Designing an antibody against an MbcA/ParS/Xre antitoxin family protein

Target, from Burkholderiales: MLNSRDPKKEQLAALRAEVVRMVAESGNPEGFDPDSWLQQWLSSPNPALGNRQPDSLLDSPDGFQDVLDVLRSMQSGAYR

Starting antibody Fv, numbered sequentially along each chain: VH: DVQLQESGPSLVKPSQTLSLTCSVTGDPSSVVPLSWIRKFPGNRLEYMGYVNSDGNTDYNPSLKSRISITRDTSKNQYYLDLNSVTTEDTATYYCANGSFSYWGQGTLVTVSA VL: DIVLTQSPATLSVTPGNSVSLSCRASQSIFKFLHWYQQKSHESPRLLIKYASRLMSGIPSRFSGSGSGTDFTLSINSVETEDFGMYFCQQVASLPLTFGGGTKLEIK

A model of the two together, with the target as the first chain:
């Protein structure tokens, strides 16, 4: 059912926006494809998430927050 | 809610295999990958390894030749086998979920002649 | 393996005073560090994820900071129930590793 994924669509859009923001703040956004990068990152097991795939965690608020924290932690110097 | 509980023998002789079970109650989908951790006398914690939902494992290299972590999805149970134990394997053994937000109560295993 | 060095090994404090516990990593782990409390005869209790995210149900007097290799757990106005062991854990790469712990005890 295509409509069963609407809440996940908002979370994916938020993650995409965060990736775009972090790359812009790193100073080298030219040629970067946030959709392609995010797709691959979301499907890759991550030790910081207990070796779970990030996309498997997006169905709950706590899981989404963990994914967002991990994503932001990769760019922890971006706010400096 | 998820609850984890370790069970198994409290005393094992040197050279034998230490075998423990982690029993999971509650939502089983929130447990995997399931990890084993041990705490030695003197308060040193050691990550031993995990098993994930598709049965793939990763083991601490310090234990790789001696450790096996397995699961029985129909029973919602996870198993630790540690071969050829010595007195240095005396520790409290814990299982924990993938986010480390749920831990079992721990079980003390003493390795002694 | 990534080594985590916690200091001091023991920290004596009068309740009401504030303390800071240090955890240093042998290489950058970004913010991929968790903090745990463990009291006698209990399992570890996750206090803080990812260096600074306080877990639900943990008192706000606990906080975490740091990134890279140098991390701090702070407890403002220590209470009697806070005494026990504190461990840091890195979750940046396998095998996951823990620090040696800091014992927080009454002065």
């Amino acid at each position: 059912m295509l409509n069963s994924r609407d809440p996940k669509k908002e979370q994916l859009a938020a993650l995409r926006a965060e990736v775009v923001r972090m790359v812009a703040e790193s100073g080298n956004p030219e040629g970067f494809d946030p959709d392609s990068w995010l797709q691959q990152w979301l499907s890759s097991p991550n030790p910081a998430l207990g070796n779970r795939q990030p996309d498997s965690l997006l169905d709950s608020p706590d899981g989404f927050q963990d994914v967002l924290d991990v994503l932001r932690s990769m760019q922890s110097g971006a706010y400096r | 809610d998820v609850q984890l509980q370790e069970s198994g023998p409290s005393l094992v002789k040197p050279s034998q295999t230490l075998s423990l079970t982690c029993s999971v109650t509650g939502d089983p989908s929130s447990v995997v990958p399931l990890s084993w951790i041990r705490k030695f006398p003197g308060n040193r914690l050691e990550y031993m390894g995990y098993v994930n939902s598709d049965g793939n494992t990763d083991y601490n290299p310090s234990l790789k030749s001696r450790i096996s972590i397995t699961r029985d999805t129909s029973k919602n149970q996870y198993y630790l086998d540690l071969n050829s134990v010595t007195t240095e394997d005396t520790a409290t053994y814990y299982c924990a979920n993938g986010s480390f937000s749920y831990w079992g109560q721990g079980t003390l295993v003493t390795v002694s002649a | 393996d990534i080594v985590l060095t916690q200091s001091p090994a023991t920290l004596s404090v009068t309740p009401g005073n504030s303390v800071s516990l240090s955890c240093r990593a042998s290489q950058s782990i970004f913010k991929f560090l968790h903090w745990y409390q463990q009291k006698s005869h209990e399992s570890p209790r996750l206090l803080i994820k990812y260096a600074s995210r306080l877990m639900s149900g943990i008192p706000s007097r606990f906080s975490g900071s740091g990134s890279g290799t140098d991390f701090t757990l702070s407890i403002n106005s220590v209470e009697t129930e806070d005494f026990g062991m504190y461990f840091c854990q890195q979750v940046a790469s396998l095998p996951l590793t823990f620090g040696g712990g800091t014992k927080l005890e009454i002065k």

All structures and binding effects described here are predicted by computation, not measured in a laboratory.

1. The first variant makes light-chain F30T and V91L. Phe30, in CDR-L1, grazes target Ser73, while Val91, in CDR-L3, rests against target Ala48 and shares a backbone-to-backbone hydrogen bond with it. Judged against the starting design, the pair confers improved predicted binding and becomes the running best. Leu91 keeps both interactions, Thr30 only brushes the target, and light-chain Leu94 now meets target Pro47. That added nonpolar contact may help, though neither change can be credited alone.

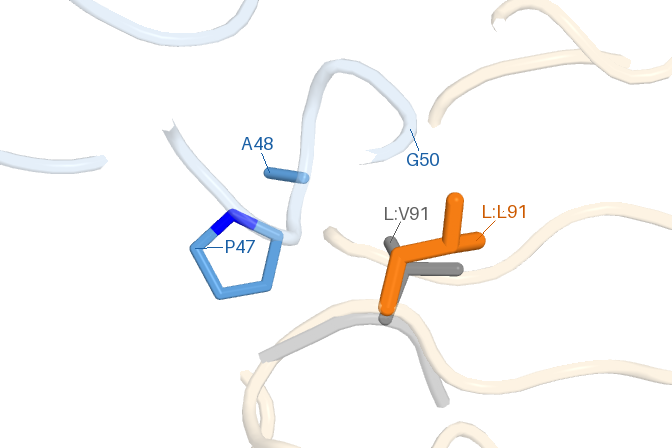
Light-chain V91L beside target Pro47, Ala48 and Gly50, with the old side chain gray, the new one orange and the target's residues blue. These views use one predicted model apiece and draw its polar contacts as dashes; the text follows the consensus of the predictions, so the two can differ.

2. Next come heavy-chain V32P and light-chain F32L. Val32 skims target Arg52, and Phe32 lies against target Ala48, Val70 and Ser73. This variant is a predicted improvement on the running best, and both changes are carried forward. Leu32 covers the same residues, Pro32 remains marginal, and light-chain Thr30 settles against Ser73. A smaller, flexible aliphatic group may fit this patch more comfortably than a ring.

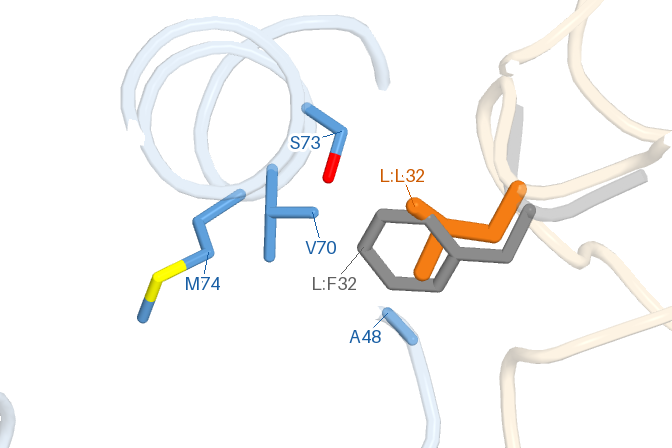
Light-chain F32L with target Ala48, Val70, Ser73 and Met74.

3. This variant combines heavy-chain F100M with light-chain Y50I and L91P. Phe100 hardly reaches target Gly50, and Leu91 holds target Ala48. Tyr50, in CDR-L2, hydrogen-bonds to the Ala48 backbone and lies across target Ala48, Asp66, Asp69 and Val70. With these changes, predicted binding appears greatly diminished. Pro91 preserves the Ala48 contacts and Met100 has no steady partner, but Ile50 touches only Asp69, and light-chain Arg53 loses its hydrogen bond to target Gln65. Isoleucine probably lacks the reach and the hydroxyl to link the target's loop and helix.

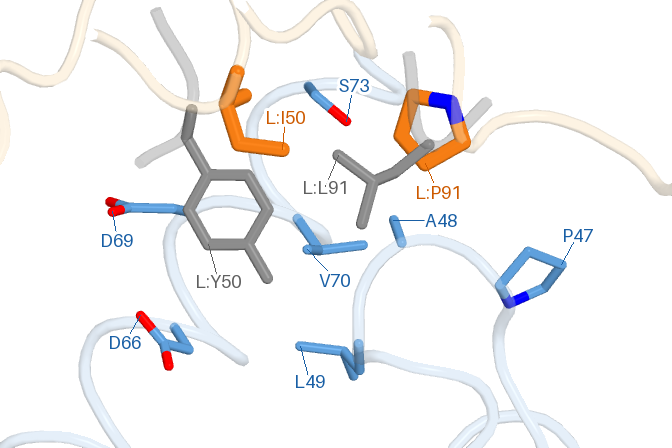
Light-chain Y50I and L91P near target Ala48, Asp66, Asp69 and Val70.

4. Here the changes are heavy-chain G98N and S99Y and light-chain R53G. Gly98 and Ser99, in CDR-H3, lightly touch the target loop around Arg52. Arg53 forms salt bridges with target Asp66 and Asp69 and hydrogen-bonds to the backbone of target Gln65. The combination is computed to be strongly unfavorable for binding. No reliable binding arrangement emerges. Removing a positive charge from an acidic helix is a plausible cause, although the larger heavy-chain residues could also crowd the loop.

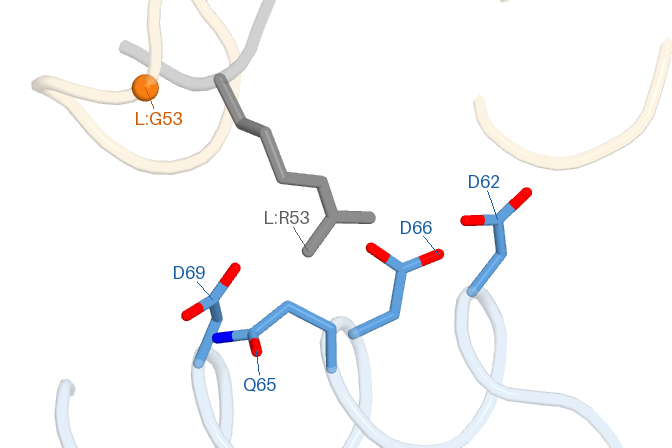
Light-chain R53G with target Asp62, Gln65, Asp66 and Asp69.

5. Heavy-chain P33I and F100L accompany light-chain L91Y. Pro33 sits against target Asn51 and Arg52, Phe100 grazes target Gly50, and Leu91 engages target Ala48. The model suggests that these changes leave affinity far lower than before. The antibody cannot be placed with confidence, so contacts offer no explanation. One possibility is that tyrosine is too bulky for a position whose backbone lies so close to the target.

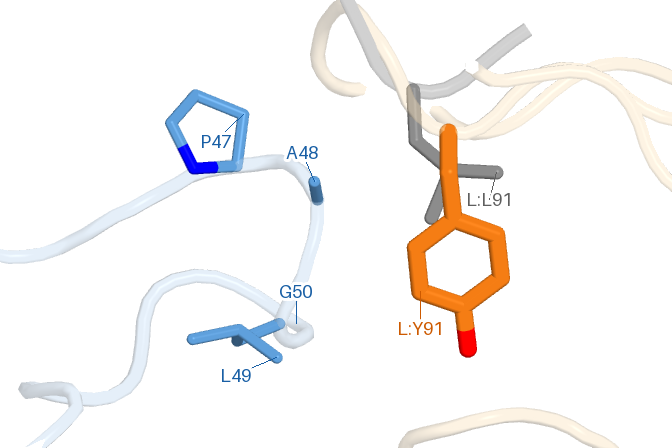
Light-chain L91Y beside target Pro47, Ala48, Leu49 and Gly50.

6. Light-chain Y50D and R53D replace the tyrosine that spans target Ala48 and the helix, and the arginine paired with target Asp66 and Asp69. Judged against the running best, the pair confers sharply diminished predicted binding. The complex has no dependable geometry. Carboxylates facing the target's own aspartates would be expected to repel them, compounding the loss of the ring and salt bridges.

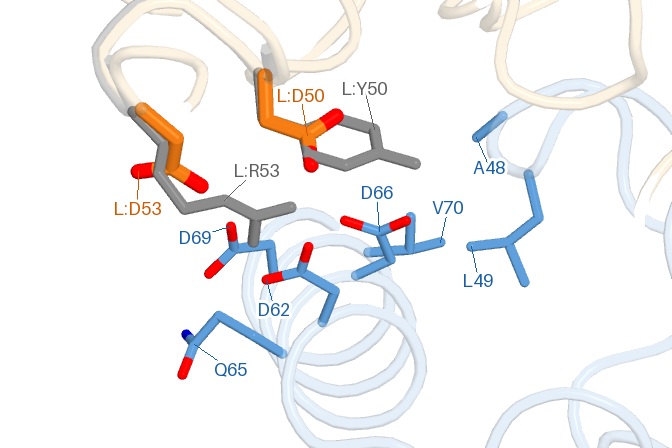
Light-chain Y50D and R53D, laid onto the earlier design's pose, near target Ala48, Asp66 and Asp69.

7. The light chain now takes K49R, R53Y and L94T. Lys49, a framework residue, forms a salt bridge with target Asp66, Arg53 pairs with Asp66 and Asp69, and Leu94 leans on target Pro47. The variant is a large predicted regression from the running best. Its placement on the target is uncertain. K49R conserves charge, so suspicion falls more on tyrosine, which cannot form salt bridges, and on the reduced nonpolar surface at position 94.

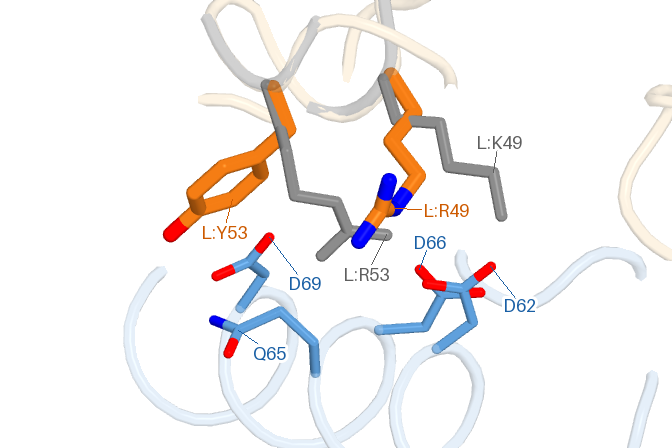
Light-chain R53Y and K49R, superimposed on the earlier design's pose, with target Gln65, Asp66 and Asp69.

8. Heavy-chain S99D joins light-chain R53N and L91M. Ser99 brushes target Arg52, Arg53 binds the acidic helix, and Leu91 contacts target Ala48. In their presence, modelled binding appears much weaker. Met91 retains the Ala48 contacts. Asp99 gains a salt bridge to Arg52 but also approaches the like-charged target Asp66, while Asn53 manages only a hydrogen bond to target Asp69. The new ion pair apparently cannot repay the lost ones and the added repulsion.

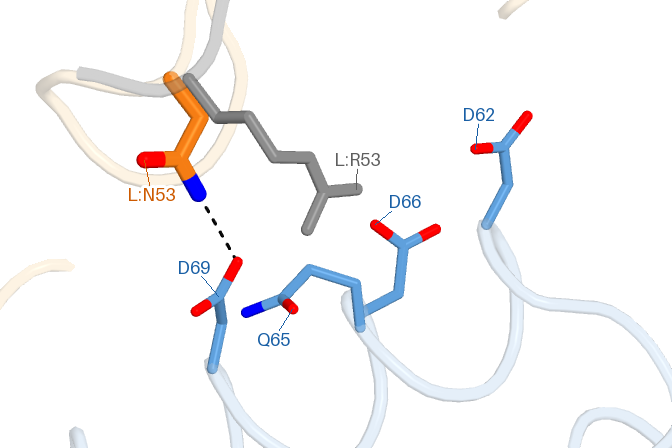
Light-chain R53N facing target Asp62, Gln65, Asp66 and Asp69.

9. This variant makes heavy-chain Y50S and light-chain Y50G. The heavy-chain tyrosine, in CDR-H2, rests on target Asn51, and the light-chain one spans target Ala48, Asp66, Asp69 and Val70. The pair is predicted to be highly unfavorable for binding, and no trustworthy pose results. Such small residues probably leave gaps where the rings lay, though the cost cannot be divided between the chains.

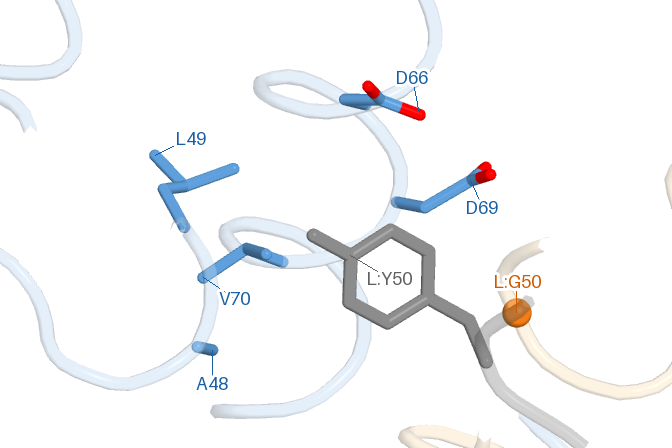
Light-chain Y50G near target Ala48, Asp66, Asp69 and Val70.

10. Heavy-chain F100L comes with light-chain L91V and A92K. Phe100 skims target Gly50, Leu91 holds target Ala48, and Ala92 has no steady partner. The model suggests that these changes leave affinity higher than before, making this the running best. The restored Val91 keeps the Ala48 contacts, Lys92 just reaches target Pro47, Leu100 makes no lasting contact, and light-chain Thr30 eases away from target Ser73. These contacts do not explain the gain.

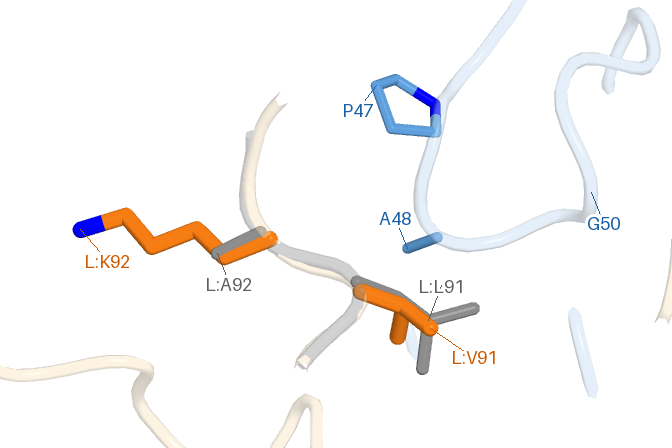
Light-chain L91V and A92K with target Pro47, Ala48 and Gly50.

11. The light chain receives L32F, R53N and L96E. In the running best, Leu32 lies against target Ala48 and Ser73, Arg53 bridges to target Asp66 and Asp69, and Leu96 grazes target Pro47. Judged against that design, the variant confers greatly diminished predicted binding. Phe32 adds contact with target Val70 and Met74, and Glu96 hydrogen-bonds to target Asn51, but light-chain Leu94 leaves Pro47. Asn53 again offers only a hydrogen bond to Asp69, so the missing salt bridges are the likeliest cause.

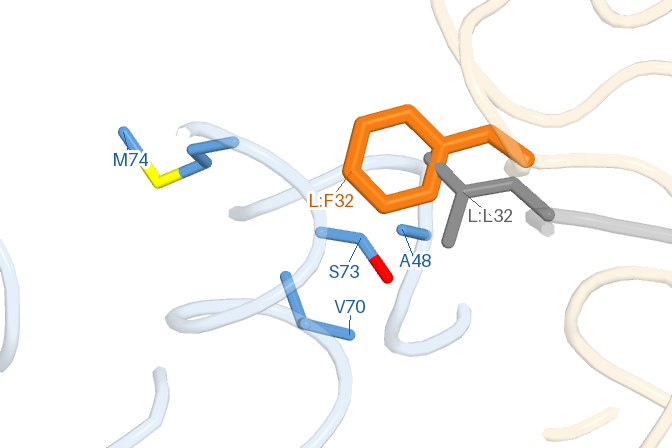
Light-chain L32F among target Ala48, Val70, Ser73 and Met74.

12. Light-chain L32F is now paired with K92G. Leu32 contacts target Ala48 and Ser73, and Lys92 brushes target Pro47. The result is a predicted regression from the running best. Phe32 extends to target Val70, Gly92 has no steady contact, and light-chain Lys49 no longer packs against target Asp66. The ring may fit less well despite touching more, or glycine may loosen CDR-L3.

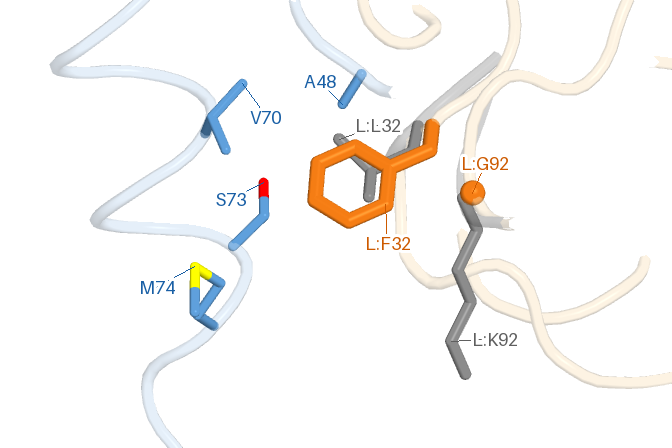
Light-chain L32F and K92G, shown with target Ala48, Val70, Ser73 and Met74.

13. This variant carries light-chain T30S, H34I and Y50V. Thr30 and His34 lightly touch target Ser73 and Ala48, respectively, while Tyr50 links the Ala48 backbone to the helix. With these changes, computed binding appears greatly reduced. Ser30 stays marginal, Ile34 loses contact, and Val50 reaches only target Asp69. Hydrogen bonds from light-chain Arg53 to target Gln65 and from heavy-chain Tyr47 to target Asn51 also disappear. The resemblance to variant 3 suggests that Tyr50 helps position its neighbors.

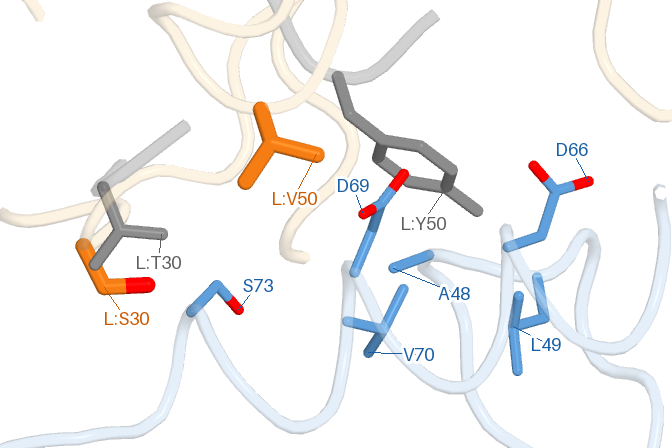
Light-chain Y50V and T30S near target Ala48, Asp66, Asp69, Val70 and Ser73.

14. Heavy-chain Y50E is combined with light-chain L32F and L96I. Tyr50 rests on target Asn51, Leu32 on target Ala48 and Ser73, and Leu96 skims target Pro47. The set is predicted to be unfavorable for binding. Glu50 hydrogen-bonds to Asn51, but heavy-chain Pro33 and Tyr47 lose their contacts with that residue. Phe32 again reaches target Val70, and Ile96 has no steady partner. Glutamate may disturb the fit around Asn51, although L32F also recurs in variants that fare worse.

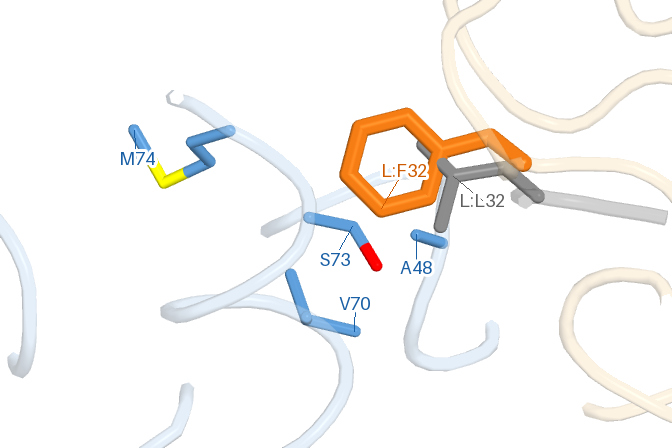
Light-chain L32F against target Ala48, Val70, Ser73 and Met74.

15. The heavy chain takes S30T, P33V and Y50F. Ser30 has no steady contact, Pro33 lies against target Asn51 and Arg52, and Tyr50 packs against Asn51 without a hydrogen bond. The model suggests that these changes leave affinity higher than before, and they are kept. Val33 and Phe50 both meet Asn51, heavy-chain Pro32 now rests on Arg52, and Thr30 stays clear. Light-chain Tyr50 loses packing against target Ala48 but keeps its hydrogen bond. The heavy-chain hydroxyl seems dispensable, and the target loop may sit better against the reshaped CDR-H1.

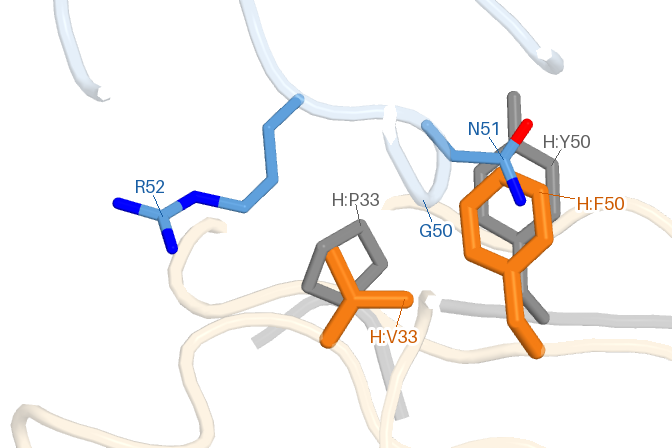
Heavy-chain P33V and Y50F with target Gly50, Asn51 and Arg52.

Variant 15 is the best overall, with a confidently modelled interface and far better predicted binding than the start. It carries heavy-chain S30T, V32P, P33V, Y50F and F100L, and light-chain F30T, F32L and A92K.

Final sequence: VH: DVQLQESGPSLVKPSQTLSLTCSVTGDPSTVPVLSWIRKFPGNRLEYMGFVNSDGNTDYNPSLKSRISITRDTSKNQYYLDLNSVTTEDTATYYCANGSLSYWGQGTLVTVSA VL: DIVLTQSPATLSVTPGNSVSLSCRASQSITKLLHWYQQKSHESPRLLIKYASRLMSGIPSRFSGSGSGTDFTLSINSVETEDFGMYFCQQVKSLPLTFGGGTKLEIK

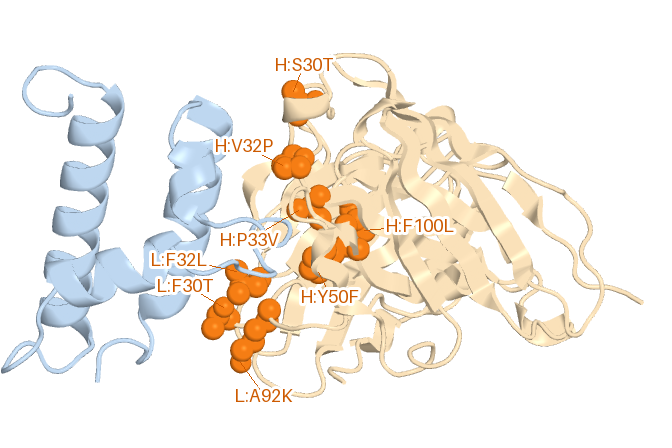
The whole final complex, with the target pale blue, the binder pale orange and side chains that differ from the start as orange spheres.

Against the target's acidic helix, the predictions favor positive charge and a polar aromatic ring. Light-chain Lys49 pairs with Asp66, Arg53 with both Asp66 and Asp69, and Tyr50 covers the helix while hydrogen-bonding to the Ala48 backbone. Every variant replacing light-chain Tyr50 or Arg53 fares far worse, although none changes either alone.

Around the target loop from Pro47 to Arg52, the predictions favor mostly modest nonpolar side chains. On the light chain, these are leucine at 32 against Ala48, Val70 and Ser73, valine or leucine at 91 with its backbone bonded to Ala48, and leucine at 94 on Pro47. On the heavy chain, Val33 and the ring of Phe50 meet Asn51, while Pro32 meets Arg52.

The predictions argue against acidic residues near Asp66 and Asp69, against shrinking light-chain Tyr50 or neutralizing Arg53, and, more tentatively, against aromatic bulk at light-chain positions 32 and 91.